Biochemist: The target is ribosomal silencing factor RsfS, from unclassified Candidatus Omnitrophota: MQPKRIALLSRDAALDKKAENPVILDVGKLTSVARYFVITHGNSDRHVKAIAENIIDTAKSKHLKVYHREGLEDGRWVLLDLGNVLVHVFYRETRDFYGLERLWGDAKKV

The starting nanobody, numbered sequentially, is: QVQLVESGGGLVQPGRSLRLSCAASGYTGVFSLMAWYRQAPGKQRELVASIFIDGRTYYADSVKGRFTISRDNGKNTVYLQMNSLKPEDTAVYYCNVGPPPYWGQGTQVTVSS

Structural biologist: All structures and binding outcomes here are computed, and none has been checked by experiment.

Biochemist: What does Thr57Ala/Tyr58Asn do in the binder's CDR2? Thr57 grazes target Leu103, and Tyr58 rests against target Arg102.

Structural biologist: It is predicted to bind worse than the start. Ala57 still grazes Leu103, while Asn58 trades Arg102 for Leu103. Binder Ile53 gains target Val33, but binder Pro101 loses target Trp77 and Tyr98. Removing the ring may be costly, though neither mutation is isolated.

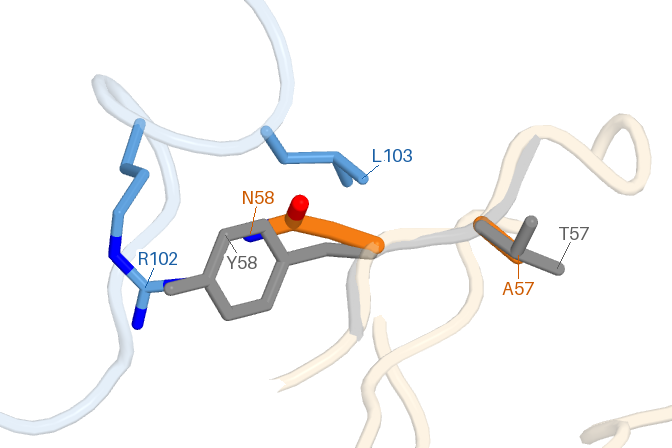
Thr57Ala/Tyr58Asn beside target Arg102 and Leu103, with old side chains gray, new ones orange and target residues blue. These views use one predicted model apiece and draw its polar contacts as dashes; the text goes by what most predictions agree on, which may be fewer bonds.

Biochemist: And Phe52His/Pro99Arg? Phe52, in CDR2, sits among target Val33, Phe37, Leu100, Leu103 and Trp104. Pro99, in CDR3, meets target Trp77 and Leu79.

Structural biologist: Computed binding goes down sharply, and no reliable complex emerges. Both mutations bring polar groups to greasy surfaces, so either could be responsible.

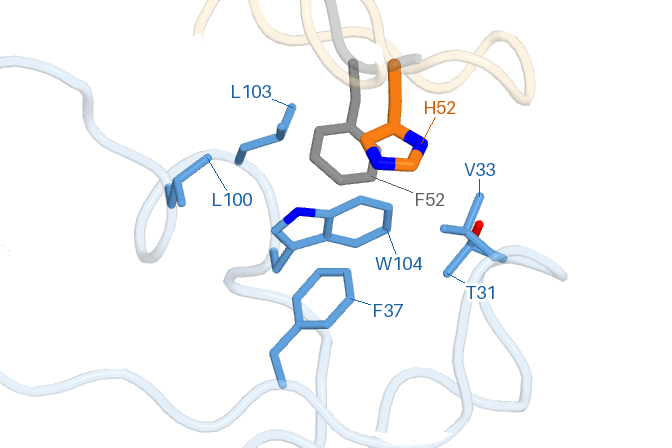
Phe52His with target Val33, Phe37, Leu100, Leu103 and Trp104.

Biochemist: What about Phe52Val/Pro101Ile, changing that same ring and the CDR3 proline touching target Trp77 and Tyr98?

Structural biologist: It ranks far worse, with the binder's placement uncertain. Both replacements are hydrophobic, so greasiness alone seems insufficient.

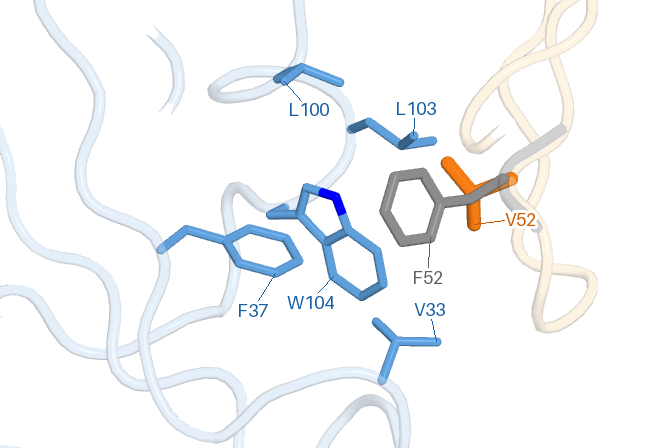
Phe52Val with target Val33, Phe37, Leu100, Leu103 and Trp104.

Biochemist: Suppose Phe52Tyr comes alone, in that hydrophobic patch?

Structural biologist: Predicted binding is improved, making this the running best. Tyr52 keeps target Val33, Phe37, Leu103 and Trp104 but drops Leu100. The site may welcome a polar tip, although no new hydrogen bond appears.

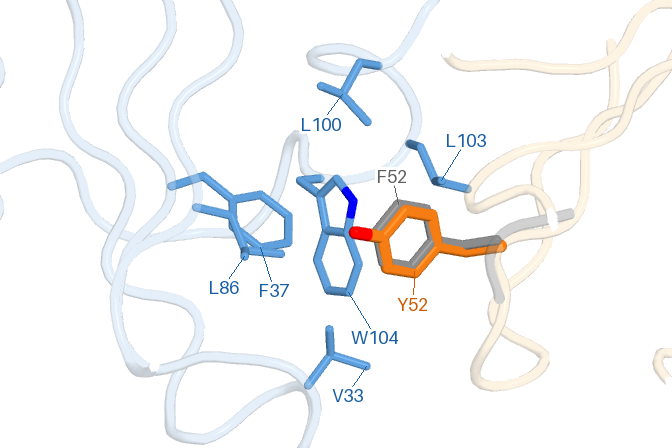
Phe52Tyr with target Val33, Phe37, Leu100, Leu103 and Trp104.

Biochemist: How does Tyr27Ala/Arg56Gly/Gly98Trp fare? Tyr27, in CDR1, hydrogen-bonds to target Glu70. Arg56, in CDR2, lies against target Leu103 and Trp104, hydrogen-bonds to Leu103's backbone and forms a salt bridge with Asp106. Gly98, in CDR3, skims target Trp77.

Structural biologist: It is predicted to bind far worse. Ala27 loses Glu70, and Gly56 only brushes Leu103. Trp98 reaches target Trp77, Leu79 and His88, but binder Pro99 loses Trp77 and other contacts shift. The lost salt bridge and the added bulk are both plausible causes.

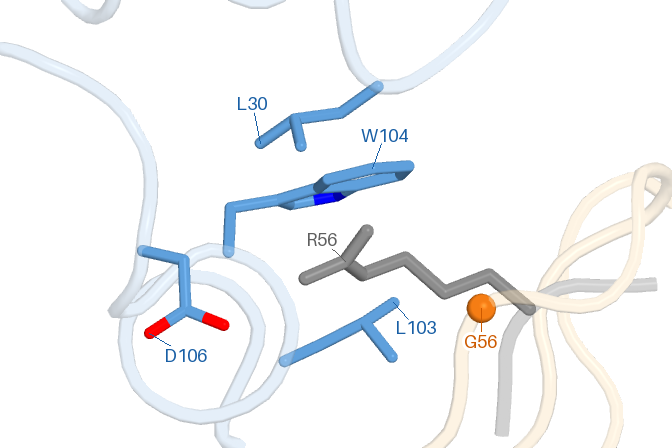
Arg56Gly with target Leu30, Leu103, Trp104 and Asp106.

Biochemist: Next is Gly29Ser/Pro101Ser. Gly29, in CDR1, has no lasting target contact, while Pro101 touches target Trp77 and Tyr98.

Structural biologist: Computed binding goes up, and both serines join the running best. Ser29 stays clear of the target. Ser101 gives up Trp77 but lies against Tyr98 and hydrogen-bonds to it, while binder Trp103 loses Tyr98. The new bond may explain the gain, though Ser29 could contribute indirectly.

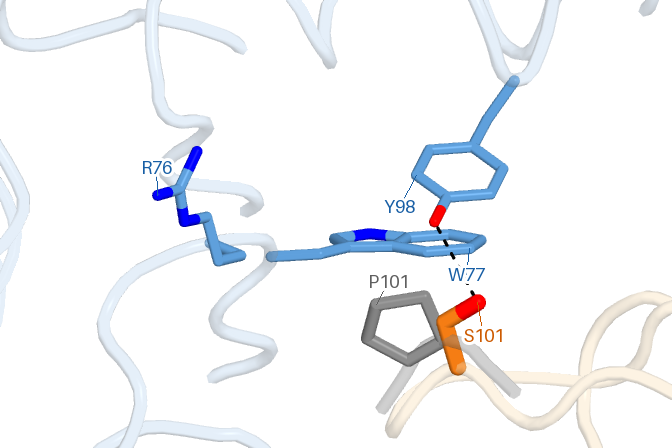
Pro101Ser with target Arg76, Trp77 and Tyr98.

Biochemist: What happens with Tyr52Phe, reverting the residue against target Val33, Phe37, Leu103 and Trp104?

Structural biologist: It ranks worse. Phe52 touches the same residues, so contacts don't explain it, but the predictions again prefer the hydroxyl.

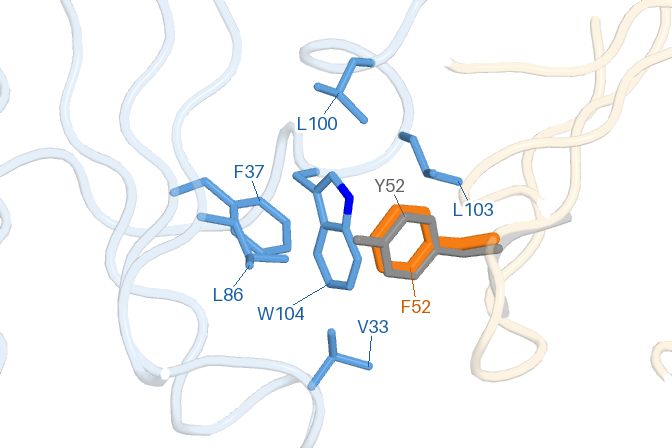
Tyr52Phe with target Val33, Phe37, Leu103 and Trp104.

Biochemist: And Pro99Met, at the proline against target Trp77 and Leu79?

Structural biologist: Predicted binding is greatly reduced. Met99 keeps both and adds target Val78, yet binder Asp54 loses target Val33 and binder Asn96 loses target Tyr98. Proline's compact, rigid ring probably holds CDR3 in a shape that fits.

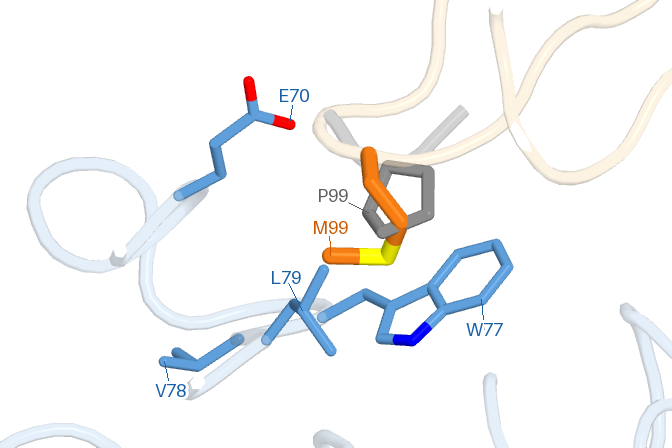
Pro99Met with target Glu70, Trp77, Val78 and Leu79.

Biochemist: How about Val30Gly/Arg56Lys? Val30, in CDR1, has no regular partner, and Arg56 engages target Leu103, Trp104 and Asp106.

Structural biologist: Predicted binding is essentially unchanged, so neither is kept. Gly30 also lacks a partner. Lys56 loses the backbone hydrogen bond but preserves the packing and salt bridge, suggesting that a long, positive side chain suffices.

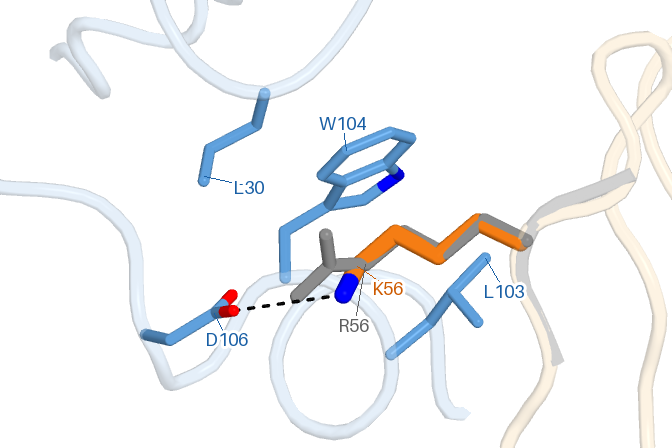
Arg56Lys with target Leu30, Leu103, Trp104 and Asp106.

Biochemist: What of Tyr27Ile/Leu33Ile in CDR1? Tyr27 bonds to target Glu70, and Leu33 leans on target Trp77.

Structural biologist: That pair is predicted to bind worse. Ile33 keeps Trp77 and adds target Leu100 and Leu103, but Ile27 loses Glu70, and binder Asp54 leaves target Val33. The extra packing may not offset the change at position 27.

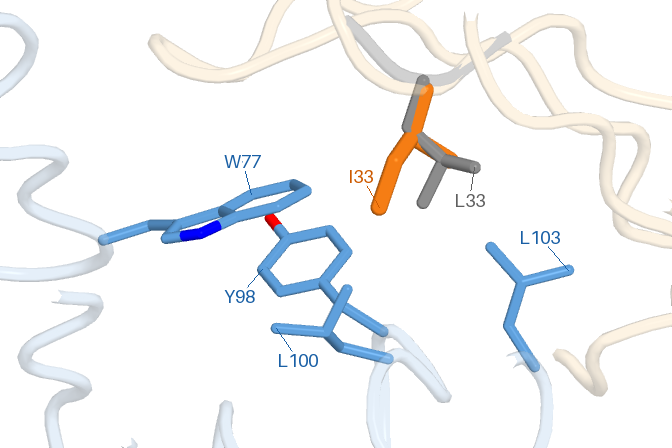
Leu33Ile with target Trp77, Tyr98, Leu100 and Leu103.

Biochemist: And Ser32Met, where the CDR1 serine just brushes target Leu79?

Structural biologist: It ranks about the same and isn't retained. Met32 skims target Val33, Leu79 and Leu86, probably too lightly to matter.

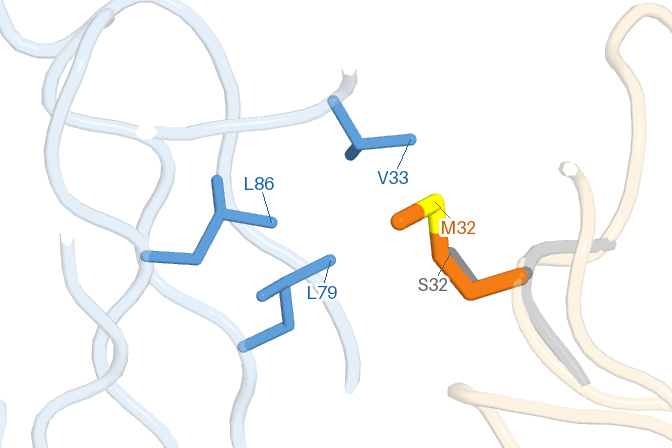
Ser32Met with target Val33, Leu79 and Leu86.

Biochemist: What does Tyr52Gln/Asp54Gly/Pro99Thr do? Tyr52 occupies the hydrophobic patch, Asp54 in CDR2 hydrogen-bonds to target Thr31 and touches Val33, and Pro99 meets target Trp77 and Leu79.

Structural biologist: Computed binding goes down steeply, leaving no dependable arrangement. The causes can't be separated, though losing Pro99 is again a suspect.

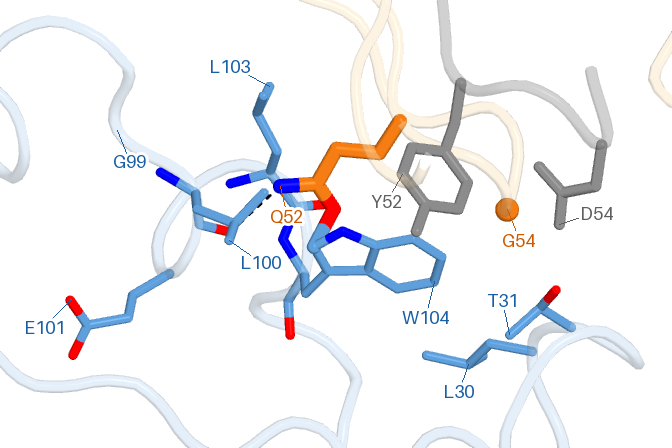
Tyr52Gln/Asp54Gly with target Leu30, Thr31, Leu100, Leu103 and Trp104.

Biochemist: What if Ser32Met/Arg56Lys come together, replacing the serine near target Leu79 and the arginine paired with target Asp106?

Structural biologist: Predicted binding holds about level, and the running best stands. Met32 again makes glancing contacts, and Lys56 maintains the salt bridge and packing. Both seem merely tolerated.

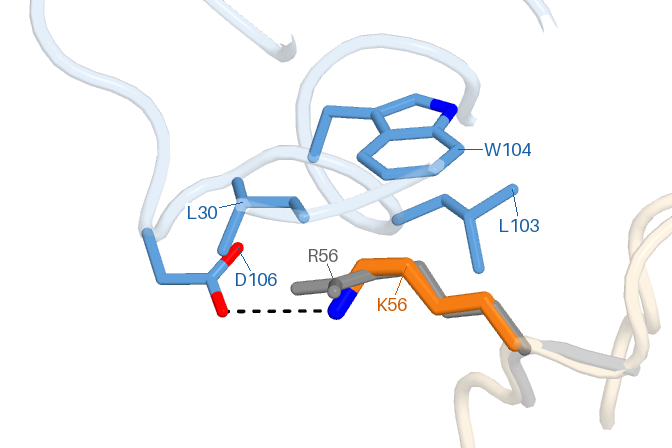
Arg56Lys near target Leu30, Leu103, Trp104 and Asp106.

Biochemist: Then Tyr27Phe/Leu33Ile/Tyr52Asn? The old residues contact target Glu70, Trp77 and the hydrophobic patch, respectively.

Structural biologist: It is predicted to bind better, and all three enter the running best. Phe27 loses Glu70, Ile33 touches Trp77 and target Leu103, and Asn52 retains only target Trp104. Binder Asp54 and Asn96 lose target Val33 and Tyr98, respectively, but binder Phe31 now settles against target Val33, Leu79 and Asp81. That repacking may compensate, though no mutation can take sole credit. Evidently neither the Glu70 bond nor a ring at position 52 is essential.

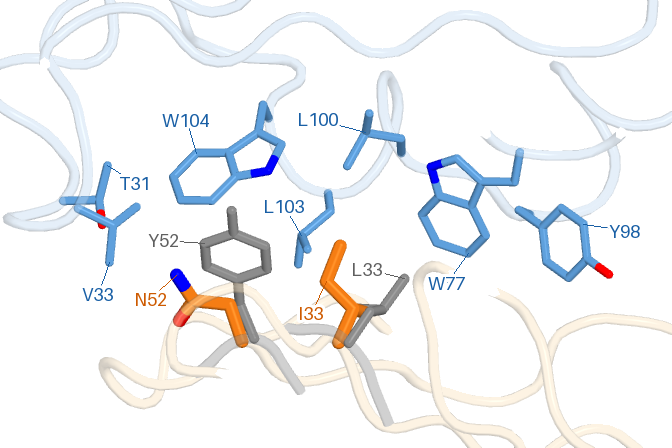
Tyr52Asn and Leu33Ile with target Val33, Trp77, Leu100, Leu103 and Trp104.

Biochemist: What about Tyr58Ile? Tyr58 now hydrogen-bonds to target Arg102 and lies against both it and Leu103.

Structural biologist: It ranks far worse, without a trustworthy binding position. Isoleucine offers neither a hydroxyl nor a flat aromatic face, and arginine likely benefits from both.

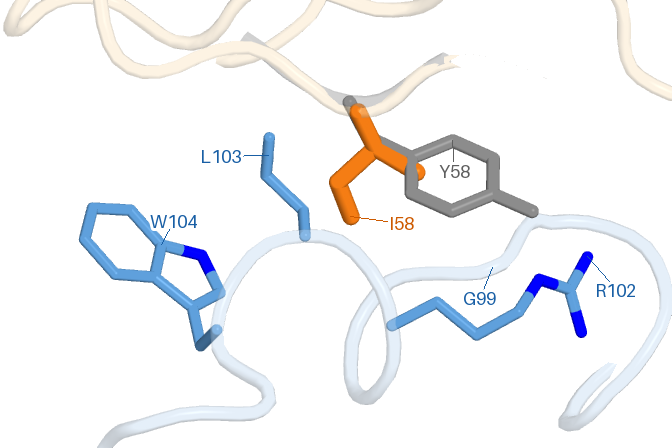
Tyr58Ile laid onto the earlier design's pose, with target Arg102, Leu103 and Trp104.

Biochemist: And Tyr58Glu/Ser101Pro, changing that tyrosine and the serine bonded to target Tyr98?

Structural biologist: Predicted binding is heavily reduced, and the complex is unresolved. Glutamate could in principle pair with target Arg102, but it lacks the ring, and proline removes serine's hydroxyl. Both may hurt.

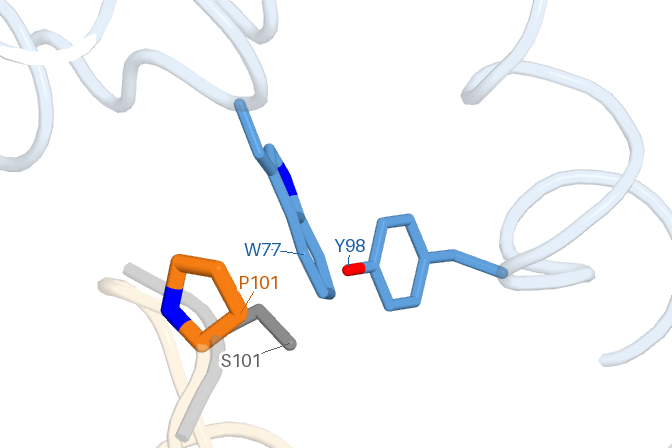
Ser101Pro laid onto the earlier design's pose, with target Trp77 and Tyr98.

Biochemist: How does Ser50Lys/Arg56Leu fare? Ser50, in CDR2, grazes target Leu103. Arg56 touches target Leu30 and Trp104 and bonds to Leu103's backbone and Asp106.

Structural biologist: It is predicted to bind far worse, with no convincing placement. Leucine cannot form the salt bridge, and lysine may crowd a charge against hydrophobic Leu103.

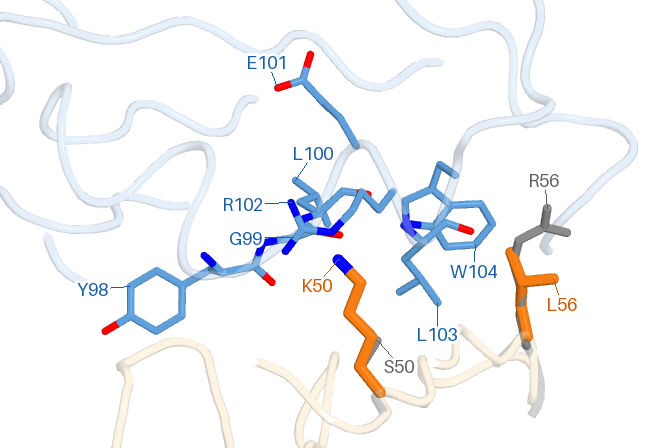
Ser50Lys/Arg56Leu laid onto the earlier design's pose, with target Tyr98, Leu100, Arg102, Leu103 and Trp104.

Biochemist: Which design comes out best overall?

Structural biologist: The one carrying Tyr27Phe/Gly29Ser/Leu33Ile/Phe52Asn/Pro101Ser, which has a confidently modelled interface and is predicted to bind far better than the start: QVQLVESGGGLVQPGRSLRLSCAASGFTSVFSIMAWYRQAPGKQRELVASINIDGRTYYADSVKGRFTISRDNGKNTVYLQMNSLKPEDTAVYYCNVGPPSYWGQGTQVTVSS

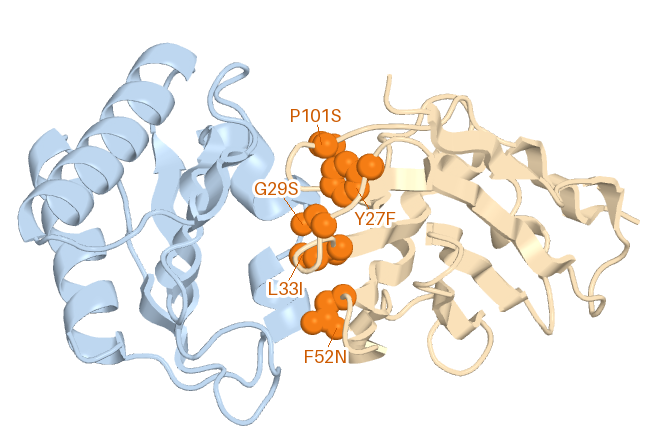
The final complex, with the target pale blue, the binder pale orange and side chains that differ from the start as orange spheres.

Biochemist: So what does this target want from a binder?

Structural biologist: The predictions favor hydrophobic cover for target Val33, Trp77, Leu79 and Leu103, supplied by binder Phe31, Ile33 and a rigid Pro99. Binder framework residues Tyr37, Arg45 and Trp103 surround target Phe97, though they remain unvaried.

They also favor well-placed polar partners: binder Tyr58 for target Arg102, arginine or lysine at binder position 56 for target Asp106, binder Asp54 for target Thr31 and Ser32, and probably binder Ser101 for target Tyr98. At binder position 52, tyrosine ranks better than phenylalanine, and asparagine works alongside Phe27 and Ile33.

Avoid replacing binder Pro99 or Tyr58 and, less certainly, removing the charge at 56 or adding bulk at 50 or 98. Touching more of the target does not by itself improve predicted binding.